# Editing a nanobody against a bacterial phosphohydrolase

The starting design is a 125-residue nanobody (VHH) modelled against a bacterial phosphohydrolase, or possibly one domain of it. All structures and binding effects here are computed, and only experiments could confirm them.

Target sequence: MSEVPLTSTVTCPNCGKKTEETMPEDSCQYFWECPHCGEVLKAKQEDCCVFCSYGDTACPPVQQDQHCC

Starting nanobody: QVQLVESGGGSVQAGGSLRLSCAASGRTVSDYNMAWFRQAPGKERENVAVIMIRGGNTYYAESVKGRFTISRDNAKNTVYLQMNSLKPEDTAVYYCAASRNGFSKYGHEGSSTYWGQGTQVTVSS

Here is the predicted structure of the unmutated complex.
């Protein structure tokens, strides 16, 4: 298991539906739009990326111990 | 690939309104998540508003919610920021940004985010 996963399943806190997303390999994405309800999310205050806040897999830079913000 | 040029900044008294424009060339604004950021002297750059590519839904920073409106005119290839009820704390350089990746918290993306030159907004009491 030597490669960084690039997919994350996001659970929308507004509608509860799950969406599989392909994450940017080299950045910490902060905003996400739910394709089901249209809610635009930002990462939680303690996080720098929306996948760390609401996904089942952290952003690739965080997985590699890199500082996002 | 995409070039962004802001206009519409200036000086206004508190309570006033301004409309910023961000004209794009090279690519269409509908191909990007579009945002306005601002930076006051001595402060970190902060997001003000976002309009997302997927469904065109918007996000606003809490400090501007209800006063500012981001919109997009695809026929003119332009994004706007309507700023009402302006306050002295809104004084900053305002930047238009485009990204396919949904931006970072402070706009510290490398080559994945395109930026305009900025336009100064000054709100005096």
């Amino acid at each position: 298991m030597s490669e960084v996963p690039l997919t994350s399943t996001v659970t929308c806190p507004n509608c509860g539906k799950k969406t599989e997303e392909t994450m940017p390999e080299d950045s910490c994405q902060y905003f996400w739009e739910c394709p089901h309800c249209g809610e635009v999310l930002k990462a939680k205050q303690e996080d720098c990326c929306v996948f760390c806040s609401y996904g089942d897999t952290a952003c690739p830079p965080v997985q590699q111990d890199q500082h996002c913000c | 690939q995409v070039q962004l040029v802001e206009s519409g900044g200036g000086s206004v008294q508190a309570g006033g309104s301004l409309r910023l424009s961000c004209a794009a060339s090279g690519r269409t604004v509908s191909d990007y998540n579009m945002a306005w950021f601002r930076q006051a002297p001595g402060k970190e750059r902060e997001n003000v508003a976002v309009i997302m590519i997927r469904g065109g839904n918007t996000y606003y920073a809490e400090s501007v919610k209800g006063r500012f409106t981001i919109s997009r005119d695809n026929a003119k290839n332009t994004v706007y920021l309507q700023m009402n009820s302006l306050k002295p704390e809104d004084t900053a350089v305002y930047y238009c940004a485009a990204s396919r990746n949904g931006f970072s918290k402070y706009g510290h993306e490398g080559s994945s985010t395109y930026w305009g030159q900025g336009t100064q907004v000054t709100v005096s009491s």

Numbering is sequential along each chain, not by an antibody scheme. The nanobody's CDR2 loop lies against target strands, with Arg54 forming a salt bridge to target Glu21 and Asn57 hydrogen bonding to target Glu33. Binder Asn47, Val50, Met52, Tyr59 and Phe103 gather around target Phe31, while CDR3 reaches target Pro24, Tyr30 and Cys69. Each step edits the best design so far, called the template.

Step 1. Which way does Ile53Thr + Asn57Asp move predicted binding? Sharply downward. Ile53 only grazes target Glu33, but Asn57 hydrogen bonds to it and to the backbone of target Gly38. The variant cannot be placed reliably. Aspartate may be repelled by Glu33, though the edits are not tested apart.

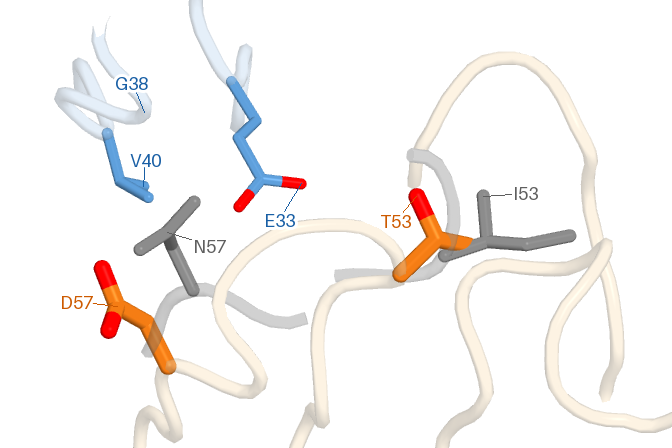
Ile53Thr + Asn57Asp near target Glu33, Gly38 and Val40, with old side chains gray, new ones orange and target residues blue. Dashes in these pictures mark polar contacts in a single prediction; the text follows the consensus of the predictions, so the two can differ.

Step 2. Is Asn101Ser + Lys105Phe expected to be at least as good as the template? No, it falls far short. Ser101 only brushes target Pro24, where asparagine rests against it. Phe105 keeps lysine's contact with target Tyr30 but loses Cys69. Either loss could contribute.

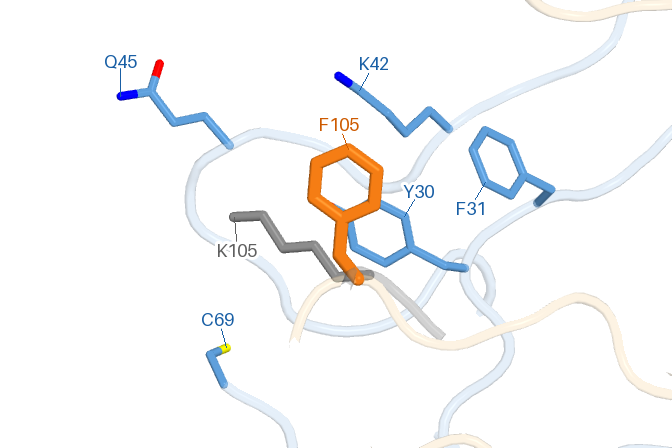
Lys105Phe with target Tyr30, Phe31 and Cys69.

Step 3. Is the Ile53Leu variant a poorer binder? No, it is predicted to be better, and it becomes the template. Both side chains merely skim target Glu33, and a backbone hydrogen bond from binder Arg54 to Glu33 disappears. The contacts do not explain the gain.

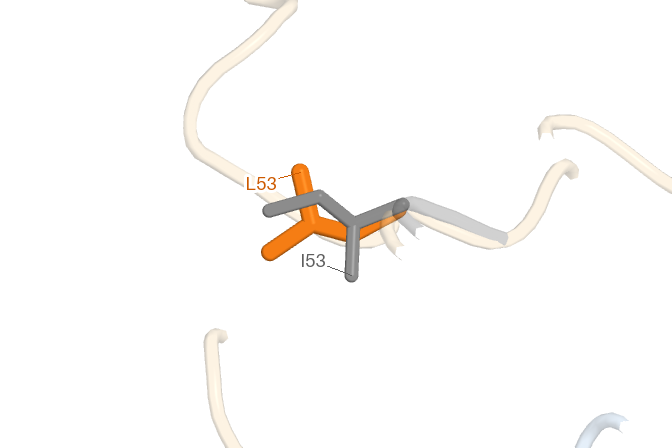
Ile53Leu, with no target residue close enough to draw.

Step 4. Is Gly55Asp + Ser104Asp a favourable change? No, it is computed to be unfavourable. Asp55 keeps the backbone hydrogen bond to target Glu33 but brings a like charge close to it. Position 104 stays at the fringe of target Cys28 and Tyr30. Repulsion is a plausible cause, even though binder Arg54 regains its backbone bond.

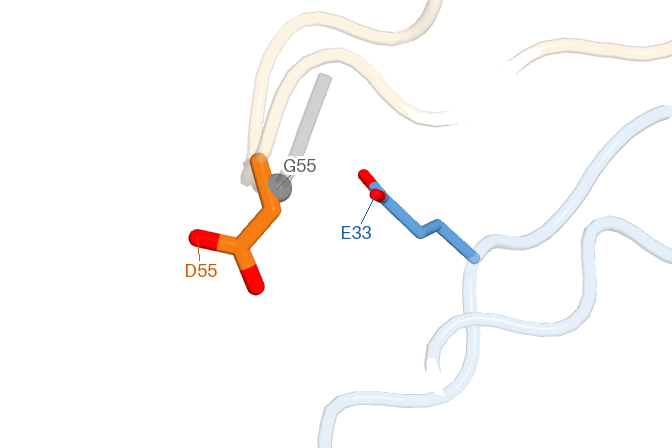
Gly55Asp beside target Glu33.

Step 5. Does Gly102His weaken or strengthen the modelled grip? It weakens it. Histidine meets target Pro24, Ser27 and Gln29 and hydrogen bonds to Ser27. However, glycine's backbone bond with target Phe31 goes, as does the bond from binder Tyr59 to target Lys42. The larger side chain may shift how the binder sits.

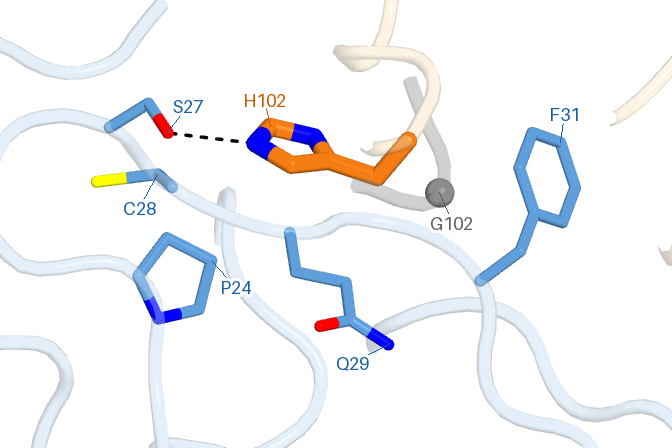
Gly102His among target Pro24, Ser27, Gln29 and Phe31.

Step 6. Where does Asn101Val + Ser111Lys take predicted binding? It stays about level, and the template is kept. Valine lies against target Pro24 as asparagine does, suggesting that this contact needs no amide. Neither residue at 111 has lasting contact with the target.

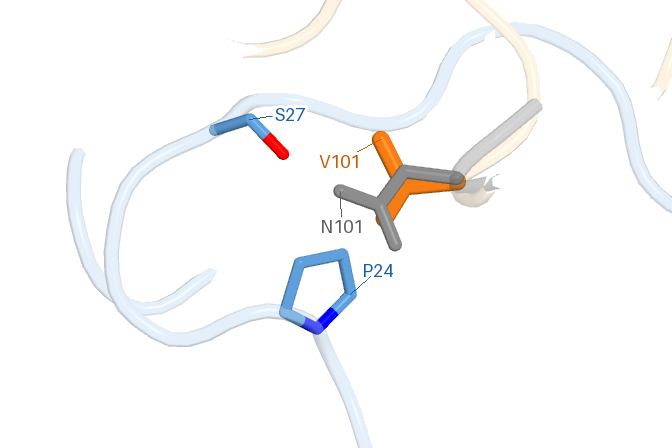
Asn101Val near target Pro24 and Ser27.

Step 7. Does Asn101Ser + Lys105Ile measure up to the template? No, it is predicted to fall short. Serine again loosens the contact with target Pro24, and isoleucine keeps target Tyr30 but misses Cys69. Binder Tyr106 gains target Cys68 and Arg54 recovers its backbone bond to target Glu33, apparently without making up the difference.

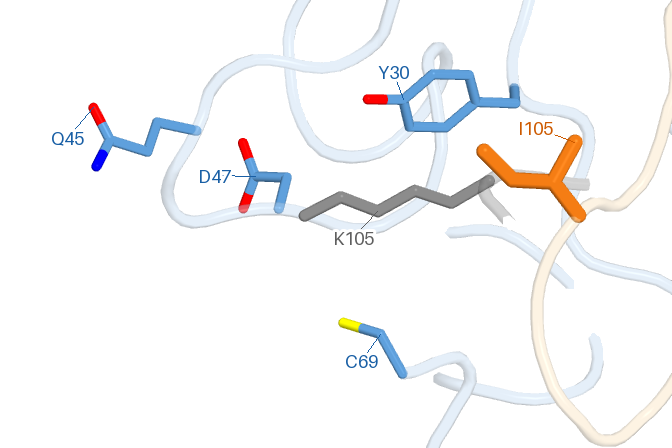
Lys105Ile with target Tyr30 and Cys69.

Step 8. Does Arg54Thr make a poorer binder? Yes, a much poorer one in the prediction. Arginine pairs with target Glu21, hydrogen bonds to the Glu33 backbone and leans on Pro35. Short, uncharged threonine retains only a glancing contact with Glu33, so reach and charge probably both matter.

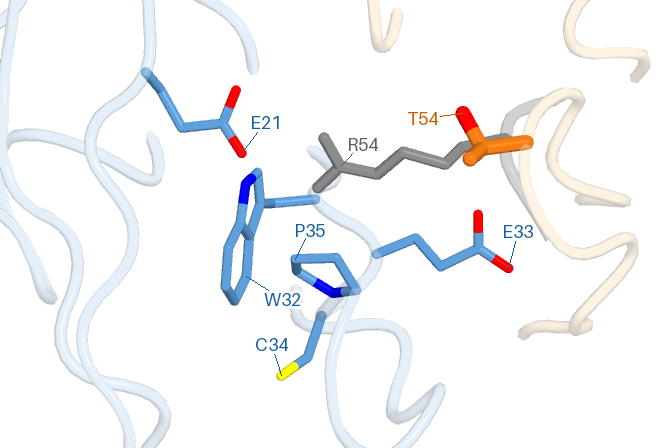
Arg54Thr with target Glu21, Glu33 and Pro35.

Step 9. Is Tyr59Arg favourable for binding? No, it is predicted to be strongly unfavourable. Tyrosine lies across target Phe31, Val40 and Lys42 and hydrogen bonds to the lysine. With arginine, no dependable binding position emerges. A flexible, charged chain probably replaces the ring poorly on this largely nonpolar patch.

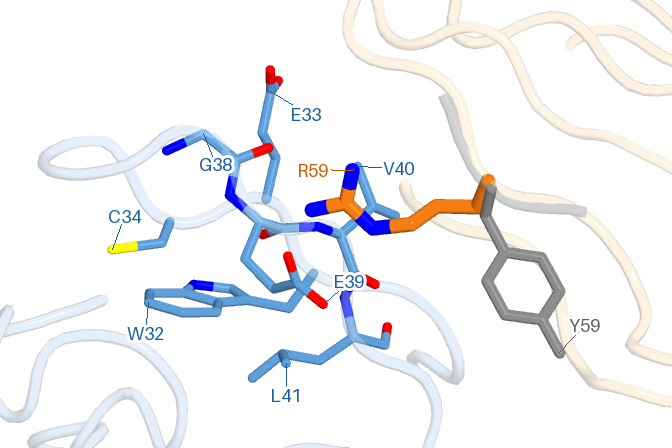
Tyr59Arg laid onto the earlier design's pose, near target Glu33, Gly38 and Val40.

Step 10. What does Lys105Asn do to the computed grip? It weakens it. Lysine touches target Tyr30 and Cys69, whereas the shorter asparagine holds neither. The backbone bond with Tyr30 passes from binder Phe103 to Gly102, Tyr106 leaves target Cys69, and Tyr59 loses its bond to target Lys42. Lysine seems to help seat CDR3.

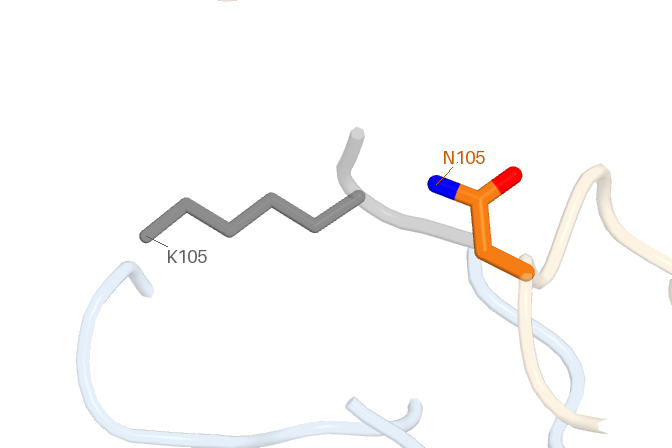
Lys105Asn with the old binder laid onto the new pose and no target residue close enough to draw.

Step 11. In which direction does Val50Ile + Gly102Pro move predicted binding? Upward, and both edits enter the template. Isoleucine keeps the contact with target Phe31, while proline trades glycine's backbone bond to Phe31 for contact with target Gln29. Binder Met52 leaves target Phe31 and Trp32, and Tyr59 loses its bond to target Lys42. Fuller packing at 50 or a stiffer CDR3 could outweigh these losses, but neither edit can be credited alone.

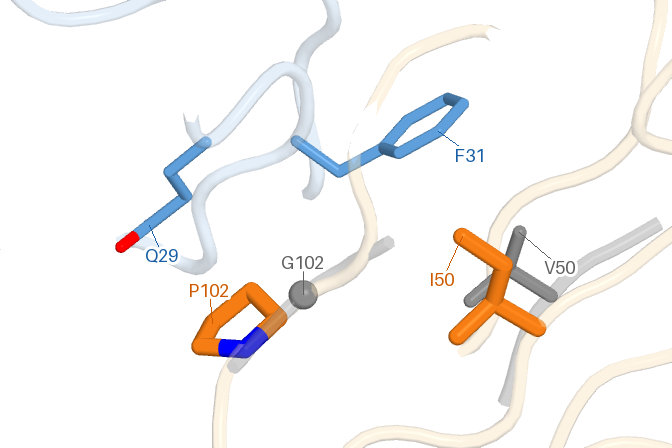
Val50Ile + Gly102Pro with target Gln29 and Phe31.

Step 12. Does Thr58Ser + Phe103Leu clear the bar set by the template? No, it is expected to miss by a wide margin. Position 58 remains marginal to target Val40. Leucine keeps the backbone bond with target Tyr30 and the contact with Phe31, but binder Asn101 slips off target Pro24. The contacts explain little of so large a drop, though the missing aromatic ring may matter.

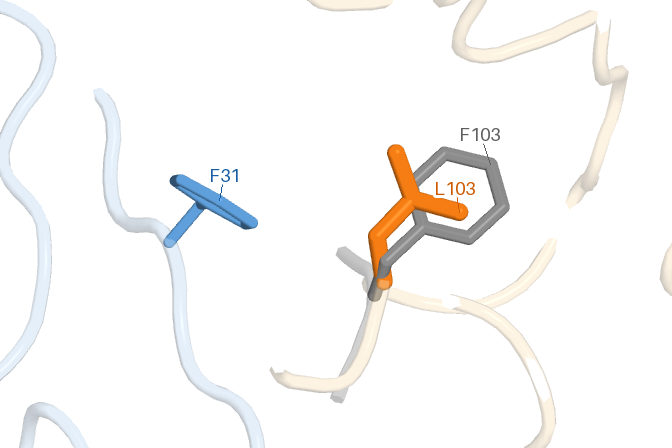
Phe103Leu beside target Phe31.

Step 13. Is Gly56Phe + Pro102Ala a poorer binder than the template? Yes, it is modelled as poorer. Phe56 loses glycine's backbone bond to target Glu33, and binder Tyr59 parts from target Lys42. Alanine still meets target Gln29. A disturbed CDR2 turn or a looser CDR3 could be responsible.

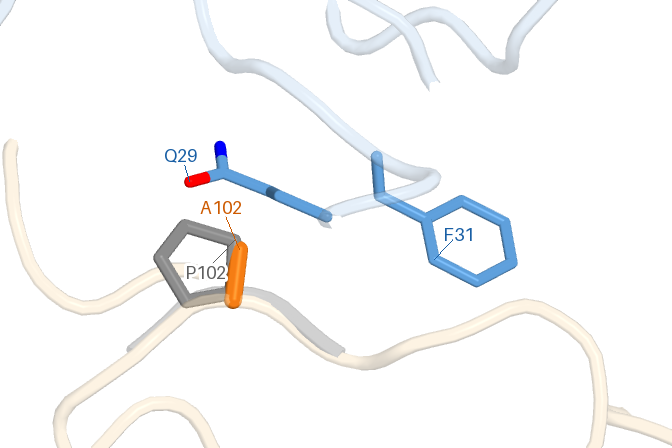
Pro102Ala with target Gln29 and Phe31.

Step 14. Is Ser104Pro + Lys105Glu a helpful change? No, it is predicted to be very harmful. In the template, Ser104 skirts target Cys28, Tyr30 and Phe31, and Lys105 meets Tyr30 and Cys69. The variant's placement is uncertain. Proline may distort the loop, and glutamate reverses the charge facing an acidic target.

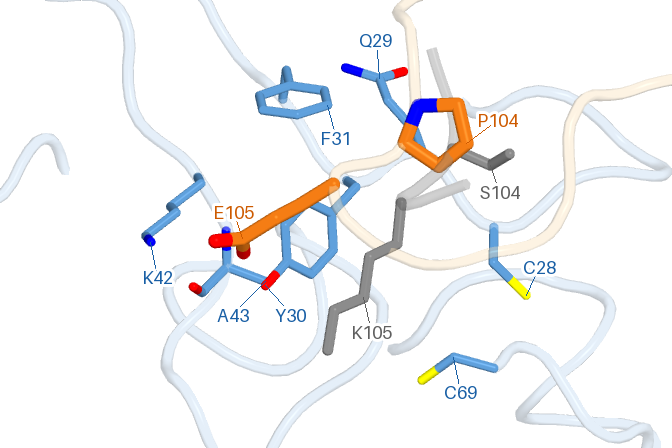
Ser104Pro + Lys105Glu laid onto the earlier design's pose, near target Cys28, Tyr30, Phe31 and Cys69.

Step 15. Does Ile50Gly + Arg54Lys tighten or loosen the predicted hold? It loosens it greatly, leaving no trustworthy model of the complex. Glycine removes the side chain that meets target Phe31. Lysine keeps the positive charge but may not reproduce arginine's bonds to target Glu21 and Glu33. Their separate effects are unknown.

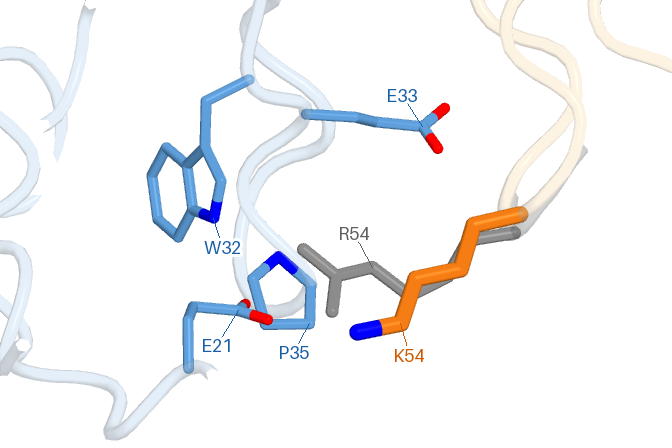
Arg54Lys with target Glu21, Glu33 and Pro35.

Step 16. Which way does Tyr59Trp + Phe103Ile send computed binding? Steeply downward. Tryptophan covers target Phe31, Val40 and Lys42 as tyrosine does. Ile103 loses the backbone bond with target Tyr30 and only grazes Phe31, and binder Asn101 again leaves target Pro24. This points toward position 103, without clearing tryptophan.

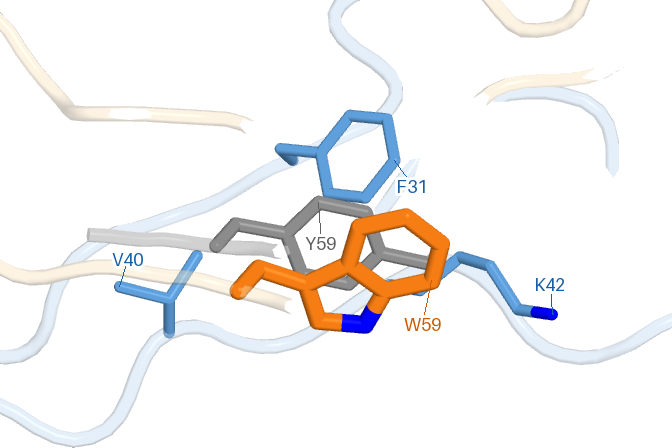
Tyr59Trp against target Phe31, Val40 and Lys42.

Step 17. Can Tyr59Asp + Lys105Leu match the template? No, it is predicted to fall far below it, with no reliable placement. Aspartate removes the ring spanning target Phe31, Val40 and Lys42, while leucine replaces the lysine that reaches target Tyr30 and Cys69. Any attraction between Asp59 and Lys42 appears insufficient.

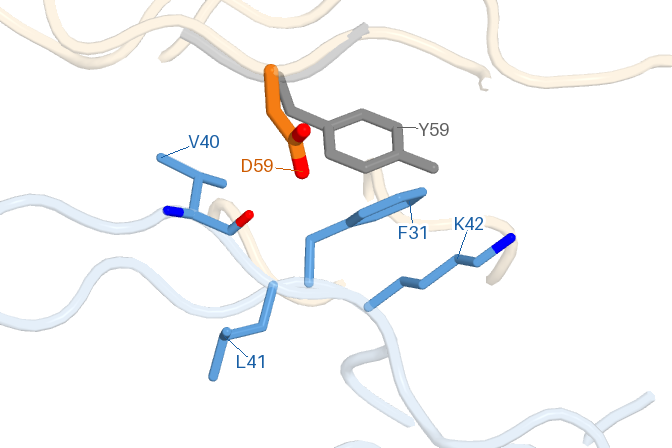
Tyr59Asp laid onto the earlier design's pose, near target Phe31, Val40 and Lys42.

Step 18. Is the Lys105Ala variant a weaker binder? Yes, it is expected to be weaker. Alanine still touches target Tyr30 but loses Cys69. As with asparagine, this suggests that lysine's length, its charge or both are useful here.

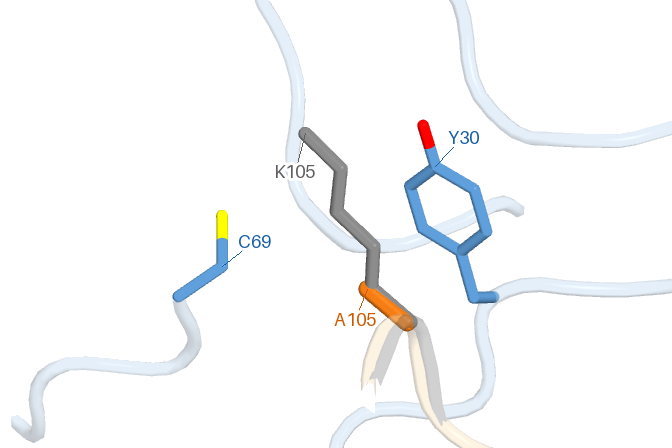
Lys105Ala with target Tyr30 and Cys69.

Step 19. Does Arg54Tyr favour binding? No, the prediction turns heavily against it. The template's arginine engages target Glu21, Glu33 and Pro35, whereas the variant has no credible placement. Tyrosine is large but cannot form the salt bridge, so bulk alone seems inadequate.

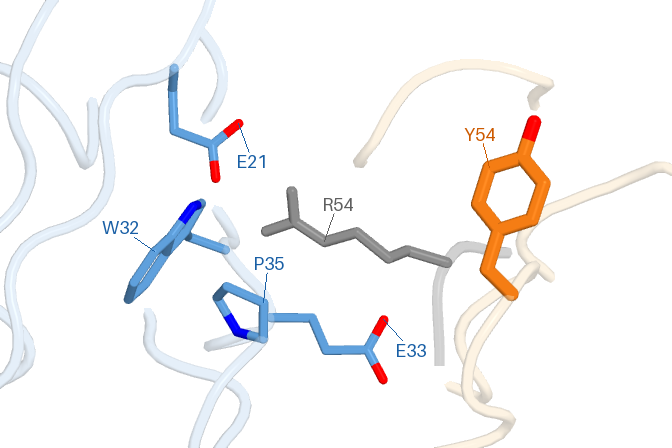
Arg54Tyr with target Glu21, Glu33 and Pro35.

The best design overall is the template from step 11, carrying Val50Ile + Ile53Leu + Gly102Pro. It is predicted to bind far better than the start, and its interface is modelled with confidence.

Final nanobody: QVQLVESGGGSVQAGGSLRLSCAASGRTVSDYNMAWFRQAPGKERENVAIIMLRGGNTYYAESVKGRFTISRDNAKNTVYLQMNSLKPEDTAVYYCAASRNPFSKYGHEGSSTYWGQGTQVTVSS

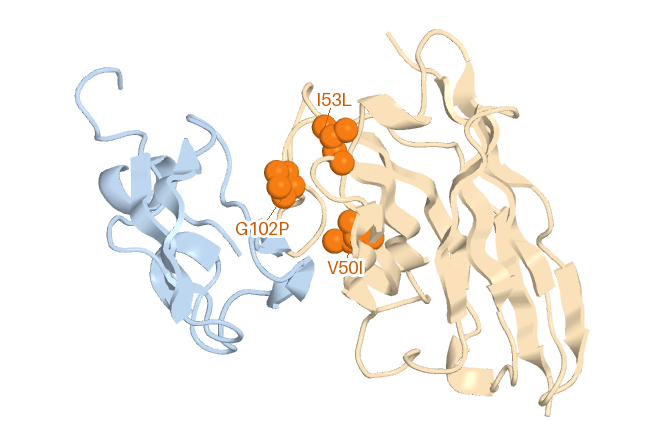
The final complex, with the target pale blue, the binder pale orange and side chains that differ from the start as orange spheres.

What does this target want from a binder? The predictions favor nonpolar and aromatic cover around target Phe31, supplied by binder Ile50, Tyr59 and Phe103. They favor arginine at 54 to pair with target Glu21, and a Gly55, Gly56 and Asn57 turn that hydrogen bonds to target Glu33. In CDR3, they favor long, positive Lys105 against target Tyr30 and Cys69, with asparagine or valine at 101 against target Pro24. Leu53 helps for reasons the contacts do not reveal, and Pro102 is supported in company with Ile50.

The predictions discourage replacing Arg54 or Lys105, putting a charged residue at 59 or placing histidine at 102. On the evidence of paired edits only, they also discourage acidic residues near target Glu33 and aliphatic substitutes for Phe103.